Side-chain replacements in a minibinder against an archaeal aldolase domain

The target was Class II aldolase/adducin, N-terminal, from Thermoprotei.

Target sequence: MYDDLKKKVVEVMKFMEQHELNYGRSGNVSIRIQDTGHILITPTGVKKSALAEDDIAVVDLSGKTIEGKRKPSVEMPLHLAIYKNYDYINAVIHAHGIYSTALAVAREPLPPLVEEMVSLTGGDVKVAEYAPSGTDELAENAVKALHERKAVLLANHGIVACGETIDEALEILVLVERISKVYILSKVAGVPKVLPFESLEKQVQDFRKRIKRNSA

Starting binder sequence: HNESSSEEIAELLEELMQMVAELKQNGGDEEAKARLRSKVAQLQVLALEHNKDNQAELRDLMIQLNEVVEAPDMDLDEIMELLRKIMEVVSKN

The two are predicted to dock like this:
């Protein structure tokens, strides 16, 4: 079941590998099916380049396996916690982009530097407090720091990008990784400046209107 | 009791006041000023998320704060005064 969406999950994981958004065995992707409450999630222990559609697990919000031959990602608690707390989110990507991970290691949030990033994510990108991977504590910290937005950094770990669709979540991941690079380089080139308040206000208000409309 | 959003704003304001005090004491290197600007932007996003009432006074203070922190000759005394006024407005609600 859900063959088209399982294909999308595999395509996103392969895109992330091809574009240095993951390394080694890192990264995981999920999609929530609103009609059923089922969640498609990448497995643990499968080489990303060898990932196939039938490796994608189907679980419910409690983490009970509905369908699948492989154990879900060890980061499943993180994905489930986001879905339980955010009605407007139907896709979650956890990744290890070079520049977003550099900010996560520095425990430095990404300021609201460009209008498109604020429009898509809802504000600055916060840093969740450190917790070991796969723990409920990490999941709780991520939900808190996500702060009704669509992206969050995980201290000494990586990034989570969220969307109302998997295509939006990937778009946000790619954009936030790009703006993380811009931010780091702007500190070398000079002194980065954040958006004027009126621009920030417009983008945040437009984002808030969109998530309210779509969560009803 | 008071819920998390007002507490988050108050905590961030206190952190900002401490940063301004440290800048006044030590002089303003450019890295410390950049950190202050970033933290002000975090305050502004947080206030926009929390503000369910259209508070013209809070909005005017945020505009003024943004202008002062982004100015080349950052006036630390004016920033401190704006932060105190913002704290007063937030505490009224």
């Amino acid at each position: 079941m859900y063959d088209d969406l399982k294909k999308k999950v595999v395509e996103v994981m392969k895109f992330m590998e091809q574009h240095e958004l993951n390394y080694g065995r890192s990264g995981n992707v999920s999609i929530r099916i609103q009609d059923t409450g089922h969640i498609l999630i990448t497995p643990t222990g499968v080489k990303k380049s060898a990932l196939a559609e039938d490796d994608i697990a189907v679980v419910d919000l409690s983490g009970k396996t509905i369908e699948g031959k492989r154990k879900p990602s060890v980061e499943m608690p993180l994905h489930l916690a986001i879905y339980k707390n955010y009605d407007y989110i139907n896709a979650v990507i956890h990744a290890h982009g070079i520049y977003s991970t550099a900010l996560a290691v520095a425990r430095e949030p990404l300021p609201p530097l460009v209008e498109e990033m604020v429009s898509l994510t809802g504000g600055d990108v916060k840093v969740a407090e450190y917790a070991p991977s796969g723990t409920d504590e990490l999941a709780e910290n991520a939900v808190k720091a996500l702060h009704e937005r669509k992206a969050v950094l995980l201290a000494n770990h990586g990034i989570v990008a969220c969307g109302e669709t998997i295509d939006e979540a990937l778009e946000i991941l790619v954009l936030v990784e790009r703006i993380s690079k811009v931010y780091i380089l702007s500190k070398v080139a000079g002194v980065p400046k954040v958006l004027p308040f009126e621009s920030l206000e417009k983008q945040v208000q437009d984002f808030r209107k969109r998530i309210k409309r779509n969560s009803a | 009791h008071n819920e998390s959003s007002s507490e988050e704003i108050a905590e961030l304001l206190e952190e900002l006041m401490q940063m301004v005090a440290e800048l006044k004491q030590n002089g303003g290197d450019e890295e410390a000023k950049a950190r202050l600007r970033s933290k002000v932007a975090q305050l502004q996003v947080l206030a926009l998320e929390h503000n369910k009432d259209n508070q013209a006074e809070l909005r005017d203070l945020m505009i003024q704060l943004n202008e002062v922190v982004e100015a080349p000759d950052m006036d630390l005394d004016e920033i401190m005064e704006l932060l105190r006024k913002i704290m007063e407005v937030v505490s009224k609600n």

All structures and effects on binding described here were inferred by computation, and none was observed experimentally.

The first mutant, V45→T in the binder's second helix, came out far behind the starting design in the prediction. The valine had rested against the target's G123 and L200, whereas the threonine mutant could not be placed on the target with confidence. The two side chains are nearly the same shape, so the likely difficulty was a hydroxyl in a spot suited to a methyl group. The starting design remained the template.

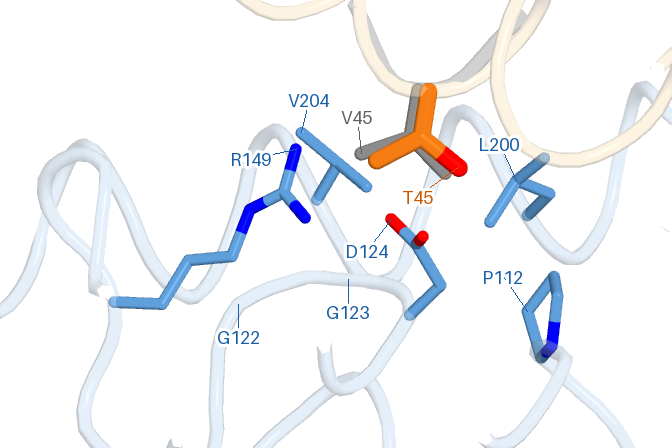
V45→T near the target's G123 and L200, with the old side chain in gray, the new one in orange and target residues in blue. The close-ups each come from a single predicted structure, whose polar contacts are dashed; the text follows the consensus of the predictions, so the two can differ.

R59→N, in the third helix, gave a large predicted loss. The arginine had lain against the target's E201 and formed a salt bridge with it. Asparagine still hydrogen bonded to E201 and also touched the target's F197, but a short, neutral amide was apparently a poor substitute for the charge pair.

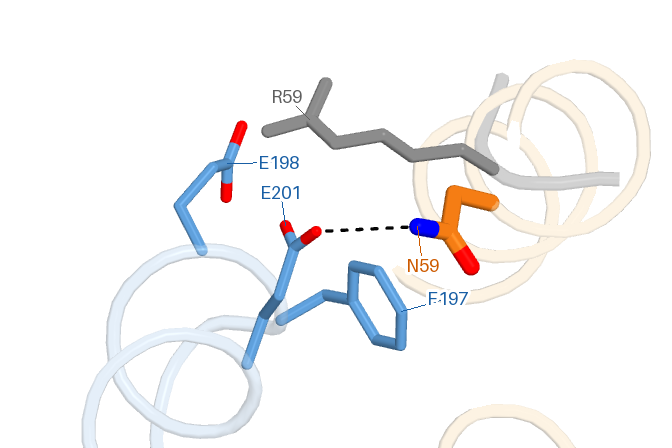
R59→N with the target's F197, E198 and E201.

The double replacement L48→V/N66→W left predicted affinity about where it was, and the template stood. In the second helix, L48 had contacted F197, L200, E201 and V204 on a target helix, and the smaller valine kept all but L200. In the third helix, N66 had leaned on F197, while tryptophan lay on the target's L195 and P196 and hydrogen bonded to the backbone of V194 and L195. The salt bridge from binder E70 to target K193 disappeared. Gains and losses may have cancelled.

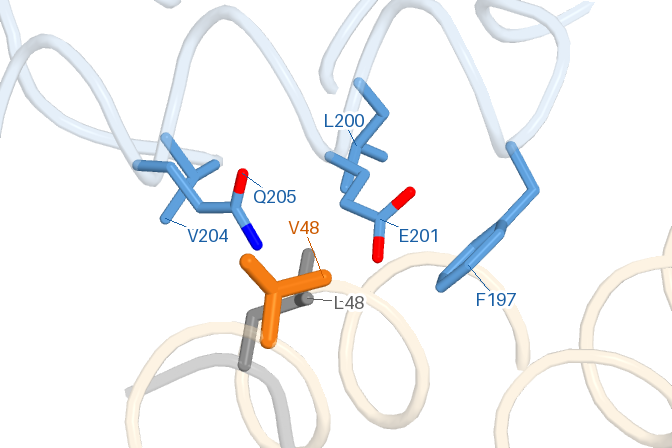
L48→V beside the target's F197, L200, E201, V204 and Q205.

L48→I/N66→Q was favored by the calculation and became the template. Isoleucine preserved all of the leucine's contacts. Glutamine, a methylene longer than asparagine, sat against the target's P196 and hydrogen bonded to the backbone of L195 and F197, although binder E70 again lost its salt bridge. An amide is a good partner for exposed main chain, which offers a plausible explanation, but this mutant alone could not divide the credit between its replacements.

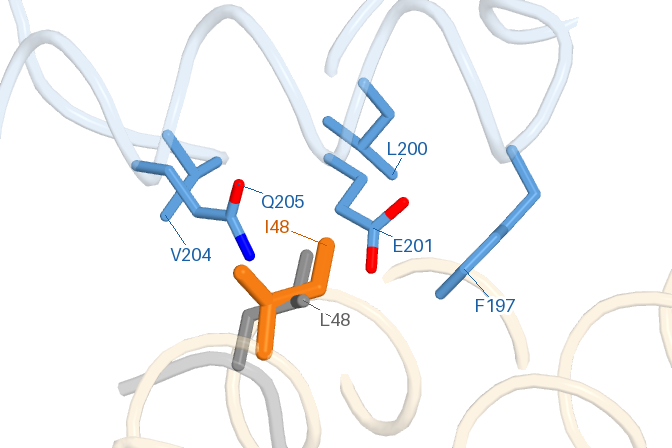
L48→I among the target's F197, L200, E201, V204 and Q205.

With L46→P, predicted affinity was much lower. The leucine had only grazed the target's H147 and R149, and proline made no lasting contact. Other binder residues shifted: E8 no longer rested on target H147 and paired with K126, while A41 and Q66 left the target's P112 and P196. Proline lacks the amide hydrogen a helix needs, so it probably distorted the second helix and disturbed the interface well beyond its own position.

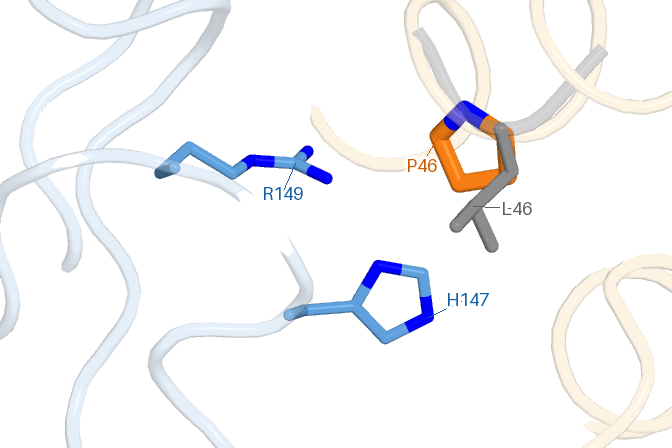
L46→P next to the target's H147 and R149.

The calculation strongly disfavored E8→D/A41→R. From the first helix, E8 had lain against the target's H147 and hydrogen bonded to it, but the shorter aspartate hardly reached it. In the second helix, A41 had fitted against the target's P112, whereas arginine extended to V194 and the backbone of P192. Either the shortened acid or the bulk introduced at a close contact could have been responsible.

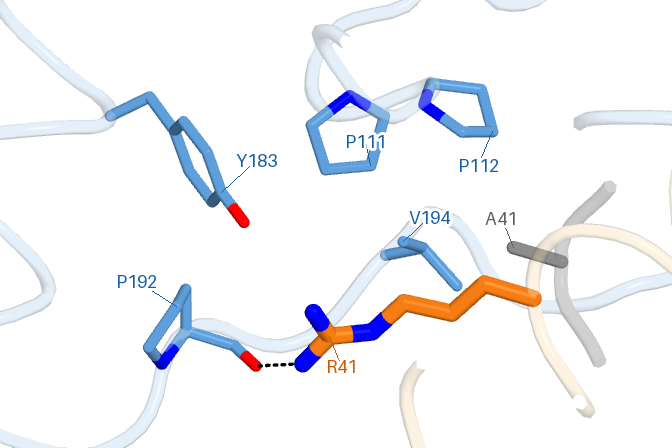
A41→R with the target's P111, P112, Y183, P192 and V194.

I48→V was predicted to be tolerated, with no real advantage, so isoleucine stayed. As before, valine gave up the target's L200 while holding F197, E201 and V204. The position seemed indifferent to the exact size of a branched aliphatic side chain, which hinted that the earlier gain owed more to Q66.

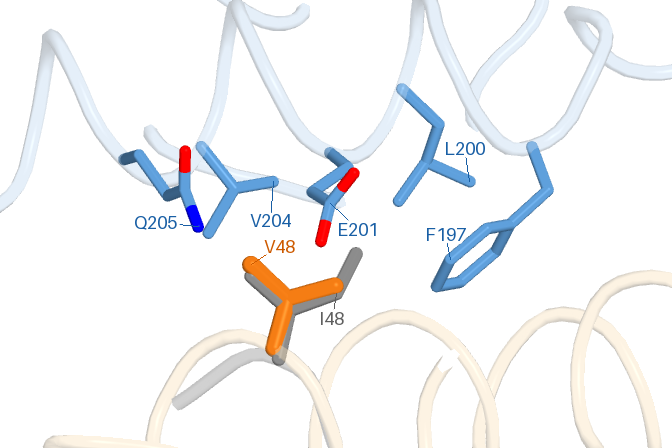
I48→V facing the target's F197, L200, E201, V204 and Q205.

Q44→M/I48→Y was predicted to be severely damaging. Methionine, in the second helix, kept the glutamine's contact with target F197 and added L200. Tyrosine, however, abandoned F197, L200 and E201, lying instead on the target's V204 and R208 and hydrogen bonding to the latter. Binder E49 lost its salt bridge to R149, and binder R59 no longer lay against E201. The ring may have been too large for the site, although the methionine could also have contributed.

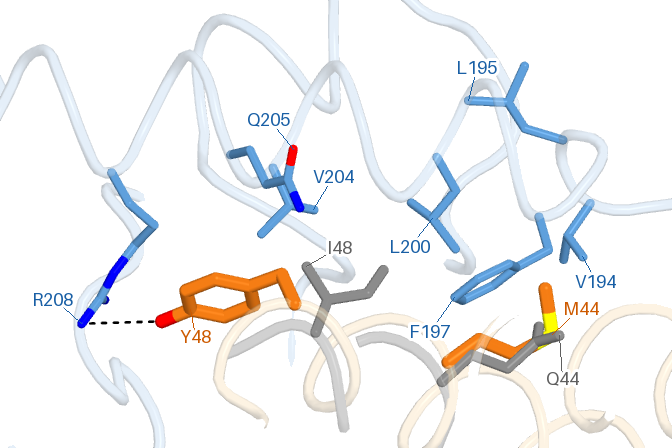
Q44→M/I48→Y with the target's F197, L200, V204 and R208.

A large predicted loss followed E49→L/I63→R. In the second helix, E49 had made a hydrogen bond to the target's H147 and a salt bridge with R149. Leucine could make neither and turned to V204 and F207. In the third helix, I63 had covered the target's F197 and E198, and arginine kept F197 while forming a salt bridge with E198. Binder I48 also slipped off F197. The new contacts did not appear to make up for the old, though the blame could not be assigned to one replacement.

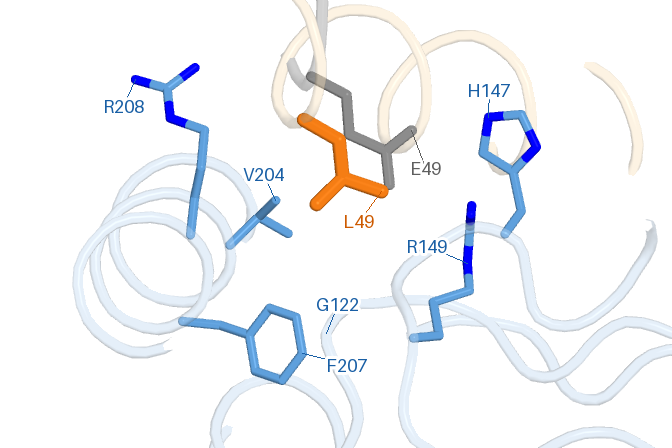
E49→L near the target's H147, R149, V204 and F207.

V45→Y came out well behind the template in the prediction, by a wide margin. Tyrosine retained the target's G123, exchanged L200 for R149 and V204, and hydrogen bonded to R149, R208 and the backbone of G122. Meanwhile binder E8 lost H147, A41 lost P112, and E49 paired with target R208 while approaching the like charge of E148. The ring probably forced the binder to reseat itself. Together with the threonine result, this suggested a site for something both small and nonpolar.

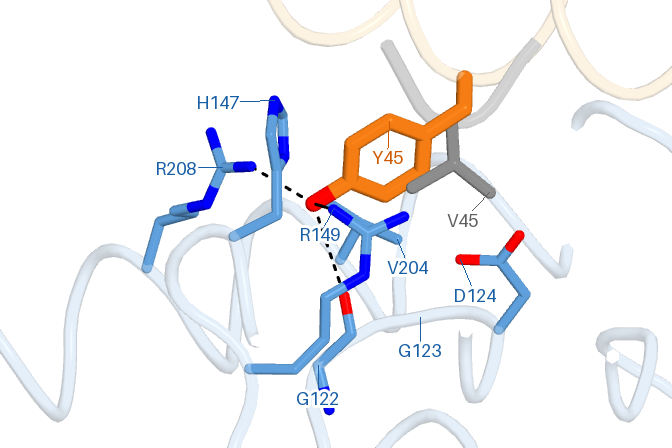
V45→Y with the target's G122, G123, R149, V204 and R208.

Predicted affinity was lower for Q66→F. Phenylalanine lay on the target's L195 and P196 but could not reproduce the glutamine's hydrogen bonds to the backbone. Binder E70 regained its salt bridge with K193, and I63 lost touch with target E198. This single replacement supported the idea that the amide at 66 was worth more than a nonpolar surface.

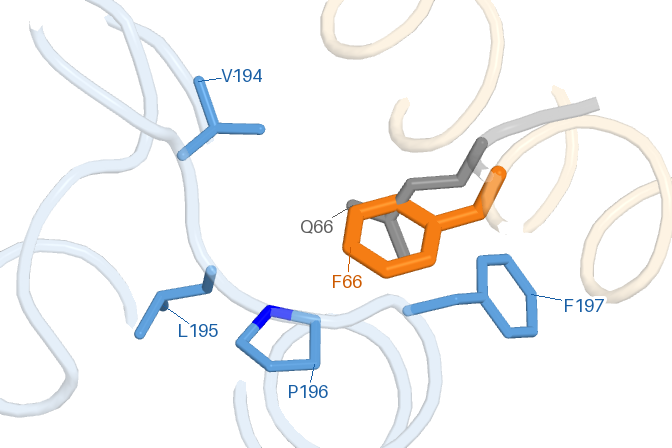
Q66→F against the target's V194, L195, P196 and F197.

Q42→E, in the second helix, was essentially neutral in the prediction and was not adopted. The glutamine had only brushed the target's P109, D124 and K126. Glutamate formed a salt bridge with K126 but also came close to D124, so attraction and repulsion may have offset each other.

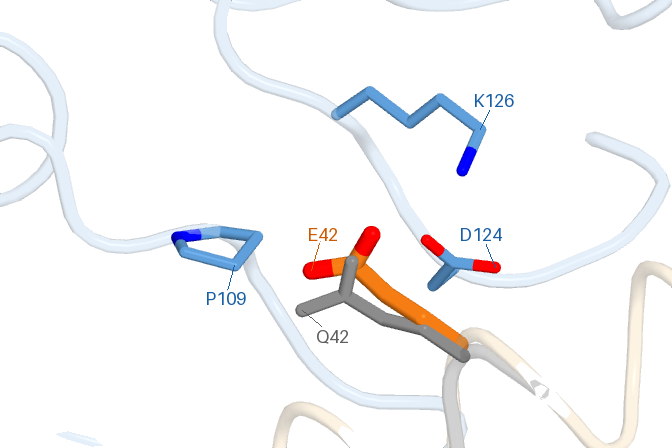
Q42→E beside the target's P109, D124 and K126.

E70→R, in the third helix, was disfavored by the calculation. In this template the glutamate made only marginal contact with the target's K193 and V194, while arginine gained a hydrogen bond to the V194 backbone. The contacts did not explain the loss, although a positive charge near K193 may have been unwelcome.

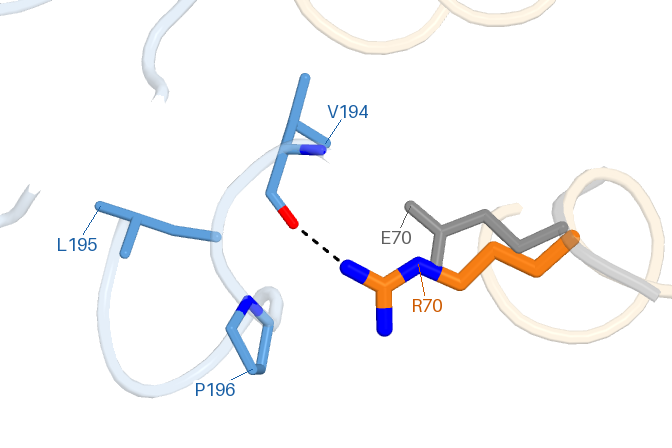
E70→R near the target's V194, L195 and P196.

R37→H, in the second helix, produced a predicted gain and was carried into the template. The arginine had scarcely reached the target's V191, whereas histidine hydrogen bonded to the backbone of P192. Binder E30, A34 and S38 also settled onto the target's V191, P192 and P111, respectively. The compact ring probably let this stretch of helix lie closer to the proline-rich loops, extending the interface.

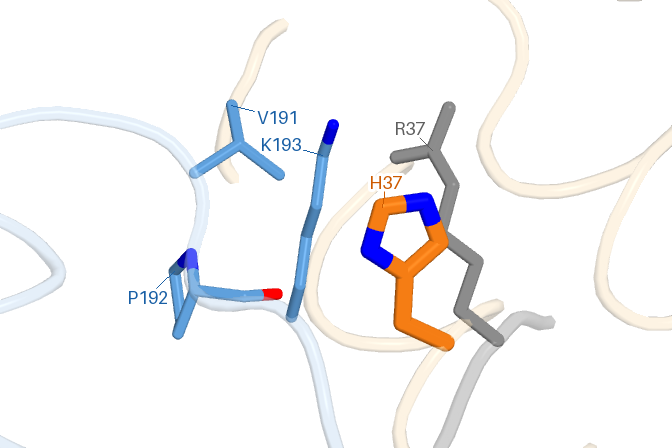
R37→H with the target's V191, P192 and K193.

Q42→E/Q44→N came out behind in the prediction and was set aside. E42 again paired with the target's K126 close to D124, and N44 touched F197 as the glutamine had. Elsewhere, binder E49 lost its hydrogen bond to H147, I63 left E198, and Q66 left P196. Since Q42→E alone had been tolerated, suspicion fell on the shortened side chain at 44, though that comparison involved an earlier template.

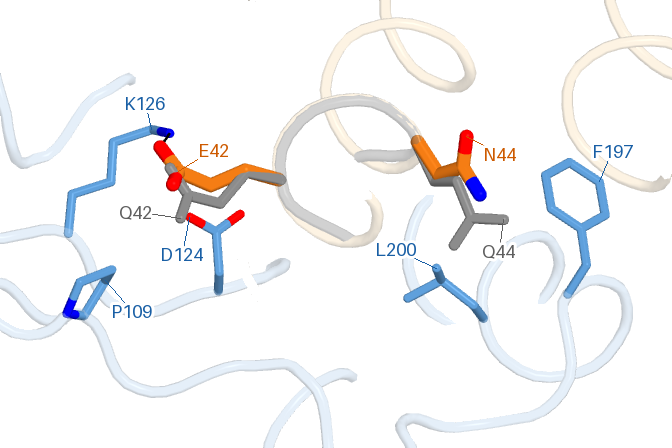
Q42→E/Q44→N with the target's D124, K126, F197 and L200.

The best design overall carried R37→H/L48→I/N66→Q. It came out ahead of the start in the prediction, with a confidently modelled interface.

Final binder sequence: HNESSSEEIAELLEELMQMVAELKQNGGDEEAKARLHSKVAQLQVLAIEHNKDNQAELRDLMIQLQEVVEAPDMDLDEIMELLRKIMEVVSKN

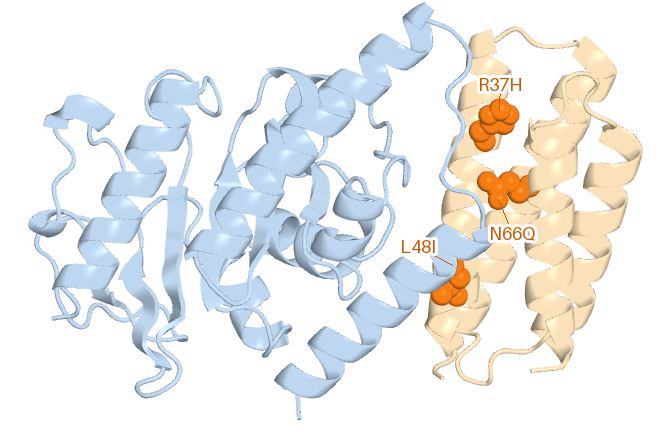
The final complex, with the target in pale blue, the binder in pale orange and the side chains that differ from the start as orange spheres.

The predictions favored a binder whose second and third helices enclosed the target's F197, using Q44, I48, R59, M62 and I63, and covered the neighboring L200 and V204. Binder position 45 did best with a small nonpolar side chain against G123 and L200, and position 48 accepted leucine, isoleucine or valine. Along the target's loop, the calculation preferred side chains that met the backbone without apparent crowding: histidine at 37 for P192, and glutamine at 66 for L195 and F197. Around this core it favored arginine at 59 opposite target E201 and glutamate at 70 near K193. The best design also kept binder E8 on H147, E49 on H147 and R149, and the small A41 against P112, though these were replaced only in combination.

The predictions argued against a hydroxyl or a ring at 45, proline within the second helix, phenylalanine at 66, loss of the charge at 59 and its reversal at 70. Less certainly, they discouraged bulk at 41 and 48 and shortening at 44. New hydrogen bonds and salt bridges were no guarantee of a predicted gain, particularly when they came at the expense of contacts the binder already had.